Q: What surface of the target does this binder cover?

A: The target is a Microbacteriaceae COG1399 protein, clustered with ribosomal protein L32p. A 74-residue helical minibinder lies across several of its loops and a helical stretch near its C-terminus. All structures and outcomes here are computed, and none is confirmed by experiment.

Q: The target sequence is: MTTSPYAVNVASMINRPGTMRELELDLVVPERIGEGLIYFDKGAELEVDLRLETLVDGILATAQVSGTFTGECSRCLDPLERPWTGSITELYSYLPDESVEYLVADESVDLEGPIRDVVVADLPFAPLCKPDCLGLDPKTGEKLTEPLPETDDEIDPRWAKLQGLLEDS

The starting binder is: GPHFSEKQQKAIEKNAENMQEIFNKYIKKLREAKSLEEKKKILKEYFKDLYELFGPVGIYAVYGYEREFLEVLQ

In the first round, what happens when the binder carries Phe4Tyr, Lys40Tyr and Phe54Gln?

A: Binding probably deteriorates, so the starting design stays. Originally, Lys40 rests against target Leu166, Phe54 grazes target Ser74, Arg75, Phe125 and Ala126, and Phe4 has no consistent partner. The variant cannot be placed reliably, so its contacts offer no explanation.

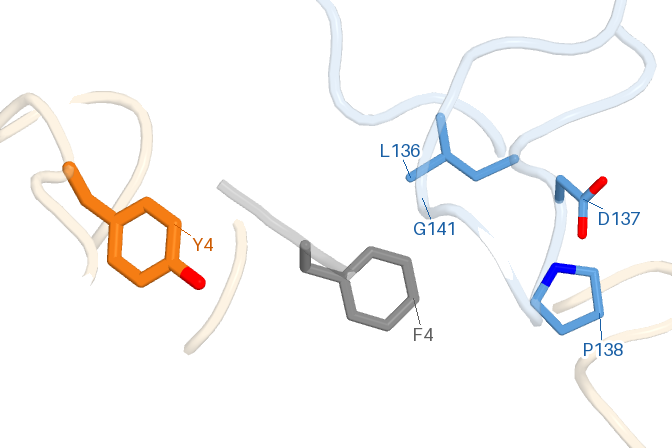
Phe4Tyr is overlaid on the earlier pose near target Leu136 and Pro138, with the old side chain gray, the new one orange and target residues blue. Each close-up shows one of several predicted models, with close polar atoms joined by dashes; the description keeps to bonds found in a majority of the models.

Q: How does predicted affinity change with Lys14Phe and Leu73Arg?

A: It falls, and both edits are dropped. Lys14 lies against target Leu37, while Leu73 brushes target Leu162 and Leu165. A charge may suit those leucines poorly, but the variant has no dependable pose to show it.

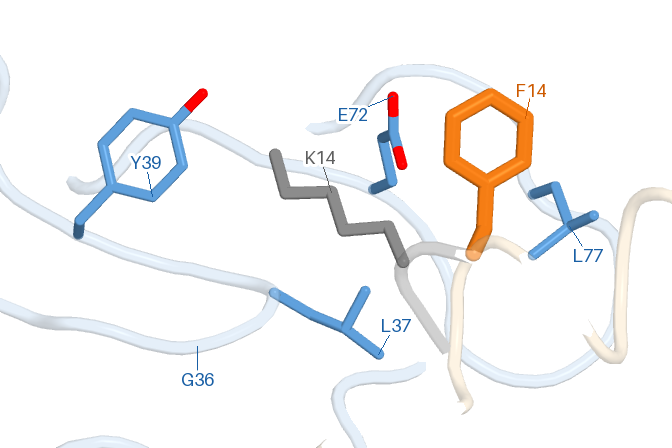
Lys14Phe is overlaid on the earlier pose near target Leu37, Glu72 and Leu77.

Q: Is combining Asp49Glu, Glu66Leu and Arg67Asp deleterious?

A: No, it is predicted to be advantageous, and becomes the best design so far. Glu66 only skims target Lys161, whereas Leu66 nestles against target Asp156, Arg158 and Trp159. Position 67, previously unengaged, forms a salt bridge with target Arg158, and position 49 stays out of contact. Better packing and charge pairing plausibly help, though no edit is isolated.

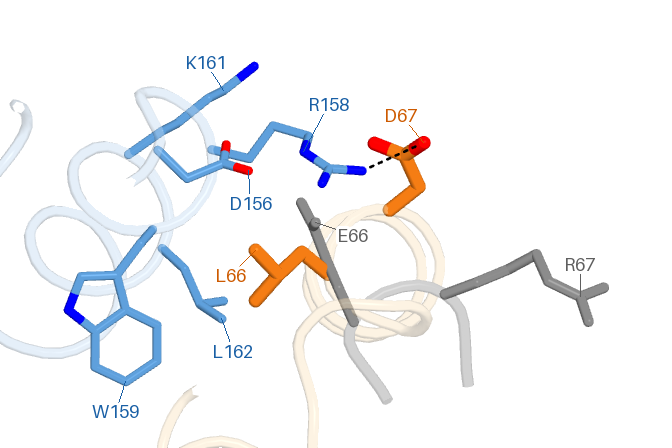
Glu66Leu and Arg67Asp appear with target Asp156, Arg158 and Trp159.

Q: Do Leu53Tyr and Phe54His bring a gain in affinity?

A: No, predicted affinity is about unchanged, and neither is kept. Tyr53 retains leucine's contacts with target Ser74, Phe125 and Ala126 and also reaches Leu37. His54 remains as peripheral as phenylalanine. The binder shifts, and its Gln8 trades a hydrogen bond to target Pro138 for bonds to Thr140 and Glu142.

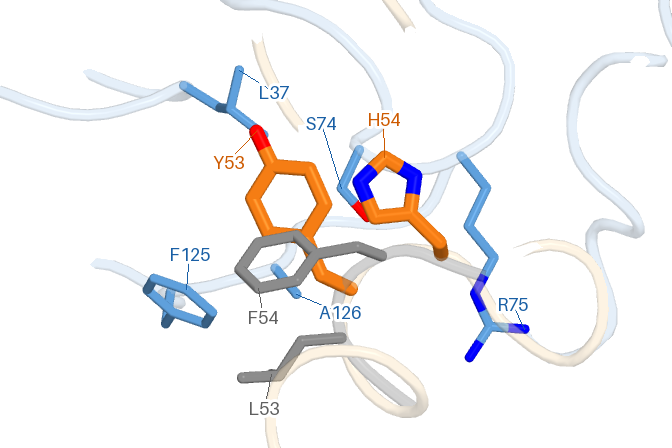
Leu53Tyr and Phe54His appear with target Leu37, Ser74 and Phe125.

Q: What happens with Leu66Arg?

A: Binding probably stays level, and leucine remains. Arginine gives up packing against target Asp156 and Trp159 but still leans on Arg158, bringing like charges together. The contacts do not explain why this is tolerated.

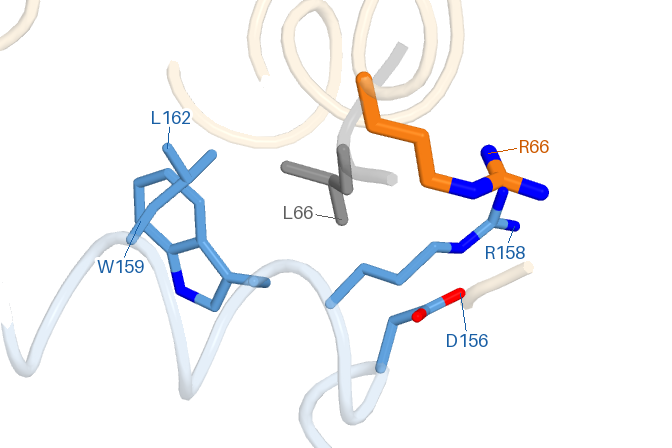
Leu66Arg is shown with target Asp156, Arg158 and Trp159.

Q: Describe the effect of Phe54Glu.

A: Predicted affinity falls sharply, and the edit is discarded. Phe54 makes only glancing contact with target Ser74 and Arg75, yet glutamate leaves no reliable pose. Since the glutamine variant also loses its pose and the histidine variant keeps one, a ring here may support the binder's shape.

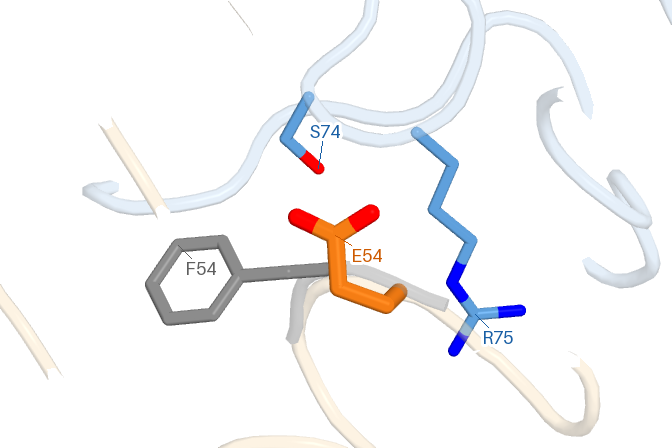
Phe54Glu is shown with target Ser74 and Arg75.

Q: Are Val57Ser, Tyr60Ile and Tyr63His deleterious together?

A: No, they are predicted to be neutral, and are not carried forward. Ser57, like valine, hardly reaches target Leu136. Ile60 loses tyrosine's packing and hydrogen bond with target Pro138, while His63 stays against target Asp156 without the former hydrogen bond. The binder repositions, which may offset these losses.

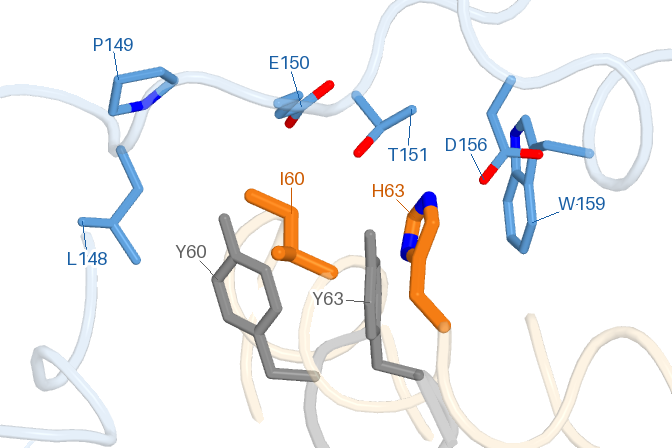
Tyr63His and Tyr60Ile appear near target Leu148, Asp156 and Trp159, with the old binder overlaid on the new pose.

Q: Do Gln8Leu and Tyr60Trp raise affinity?

A: Yes, predicted affinity improves, making this the best design so far. Both positions give up hydrogen bonds to the backbone of target Pro138 but still press against that proline, and Trp60 extends to target Leu148 and Ile155. Binder Phe4 and Ser5 also engage Pro138, although Leu53 loses its backbone bond to target Ser74. Nonpolar cover around the proline may explain the gain.

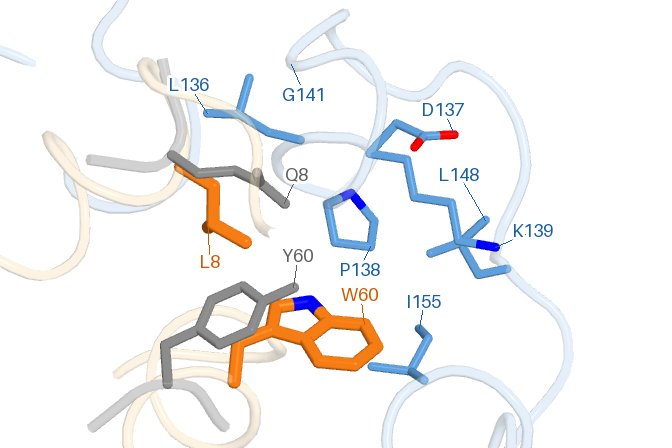
Gln8Leu and Tyr60Trp appear with target Pro138, Leu148 and Ile155.

Q: What happens in the round with Pro2Arg and Lys44Ser?

A: Binding probably deteriorates greatly, so both are rejected. Pro2 sits against target Ile155, whereas arginine merely brushes Glu154. Ser44 loses lysine's packing against target Leu166 and its hydrogen bond to Ser169, perhaps being too short. Either edit could be responsible.

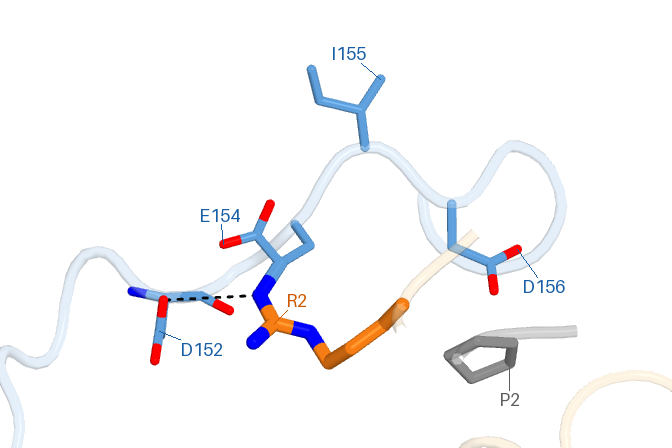
Pro2Arg is shown with target Glu154 and Ile155.

Q: How does predicted affinity respond to Lys10Met and Trp60Tyr?

A: It rises, and both edits are kept. Met10 lies on target Leu77 as lysine does, while the restored Tyr60 retains target Pro138 and releases Leu148 and Ile155. An uncharged neighbor may suit Leu77, but the contacts do not clearly explain the gain.

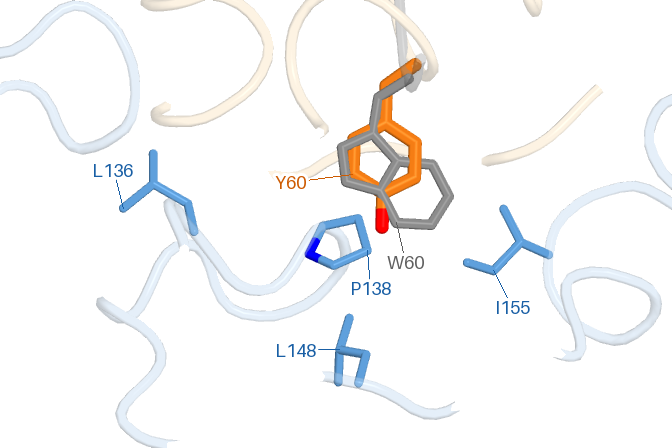
Trp60Tyr is shown with target Pro138, Leu148 and Ile155.

Q: Is Leu8Phe deleterious?

A: No, it is predicted to help, and joins the best design so far. Leucine meets only target Pro138, whereas phenylalanine spans Leu136, Asp137 and Pro138. Binder Leu53 also regains its backbone bond to target Ser74. This lone edit earns the credit, probably because its broad ring covers more of the loop.

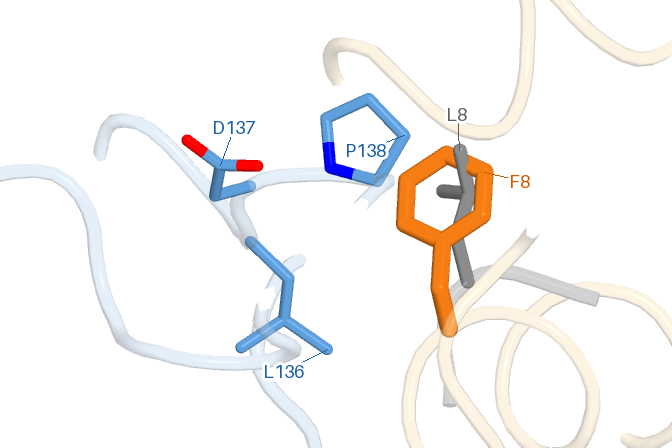
Leu8Phe appears with target Leu136, Asp137 and Pro138.

Q: Do Leu43Gly and Lys44Glu increase affinity?

A: No, they reduce predicted affinity and are dropped. Both original side chains contact target Leu166, and neither replacement does. Glycine offers no side chain for packing and may also loosen the binder's third helix.

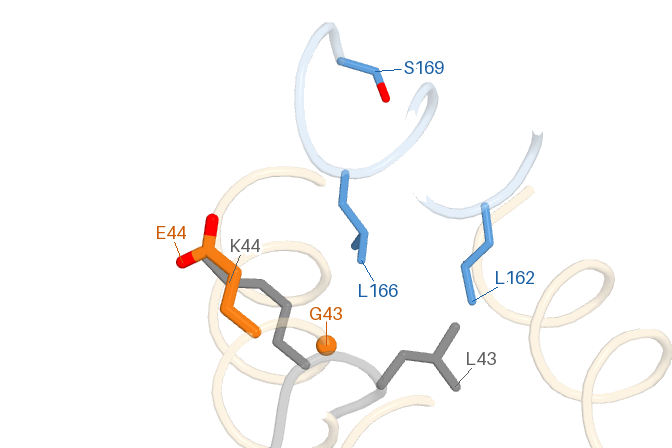
Lys44Glu and Leu43Gly appear with target Leu162, Leu166 and Ser169.

Q: What happens with Phe8Tyr and Tyr63Glu?

A: Binding probably deteriorates severely, and neither is kept. Tyr8 preserves phenylalanine's contacts. Glu63, however, replaces a ring lying against target Asp156 and Trp159 with a negative charge near that aspartate. Repulsion and lost packing are the likelier causes, though the edits are not separated.

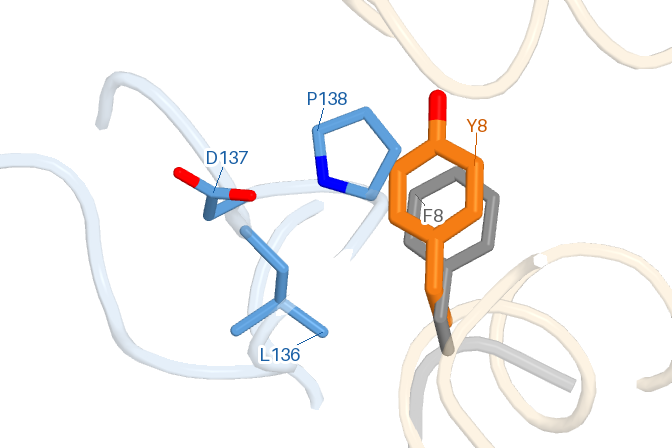
Phe8Tyr is shown with target Leu136, Asp137 and Pro138.

Q: Describe the change with Tyr60Val, Tyr63Phe and Leu66Trp.

A: Predicted affinity holds steady, and the best design so far stands. Val60 loses target Pro138, while Phe63 keeps target Asp156 and Trp159 and adds Arg158. Trp66 retains target Arg158 but exchanges Asp156 and Trp159 for Leu162, and binder Asp67 loses its salt bridge. Gains and losses may cancel.

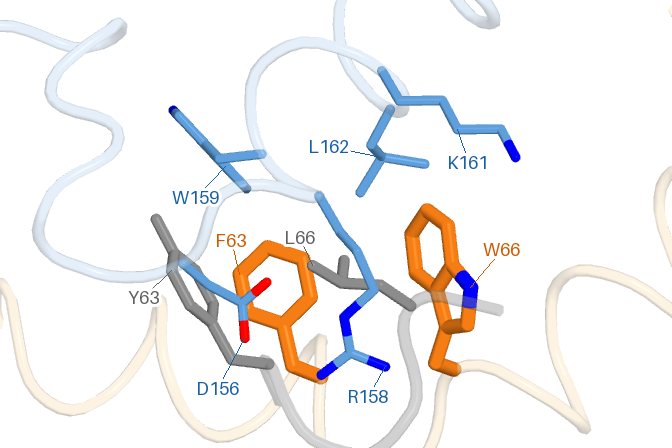
Tyr63Phe and Leu66Trp appear with target Arg158, Trp159 and Leu162.

Q: Are Asn18Tyr and Glu21Lys deleterious?

A: No, the pair is predicted to be neutral, and is not adopted. Tyr18 still touches target Phe125, losing asparagine's hydrogen bond to its backbone but reaching Ala126. Lys21 loses glutamate's contact with Phe125, for which the new ring may compensate.

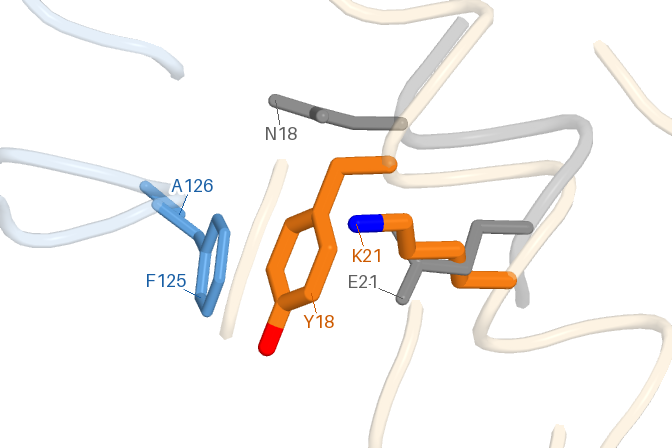
Asn18Tyr and Glu21Lys appear with target Phe125 and Ala126.

Q: Which design is best overall?

A: The one carrying Gln8Phe, Lys10Met, Asp49Glu, Glu66Leu and Arg67Asp. Its interface is confidently modelled, and its predicted binding is far better than at the start.

Its sequence is: GPHFSEKFQMAIEKNAENMQEIFNKYIKKLREAKSLEEKKKILKEYFKELYELFGPVGIYAVYGYLDEFLEVLQ

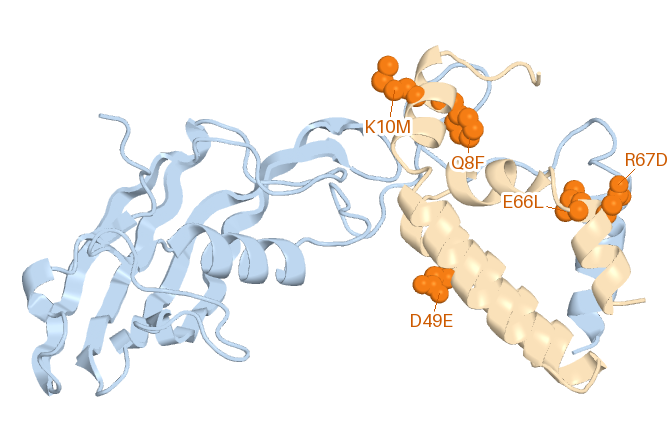
The final complex shows the target in pale blue and the binder in pale orange, with side chains that differ from the start as orange spheres.

Q: What does this target want from a binder?

A: The predictions most clearly favor phenylalanine at binder position 8, over the target's Pro138 loop. Along the target's C-terminal helix, they favor a ring at 63 beside Trp159, and side chains long enough to reach Leu166, such as Leu43 and Lys44. Binder Met10 against target Leu77, and Leu66 and Asp67 beside target Arg158, also feature in improved designs. Apart from position 8, these preferences rest on combined edits.

Binder Phe47 against target Trp159, and Leu53 against target Phe125, supply further nonpolar contact, while positions 60 and 66 tolerate variety. The predictions disfavor glutamate in place of Phe54, and combinations that put an acid beside target Asp156 or strip packing from target Leu166.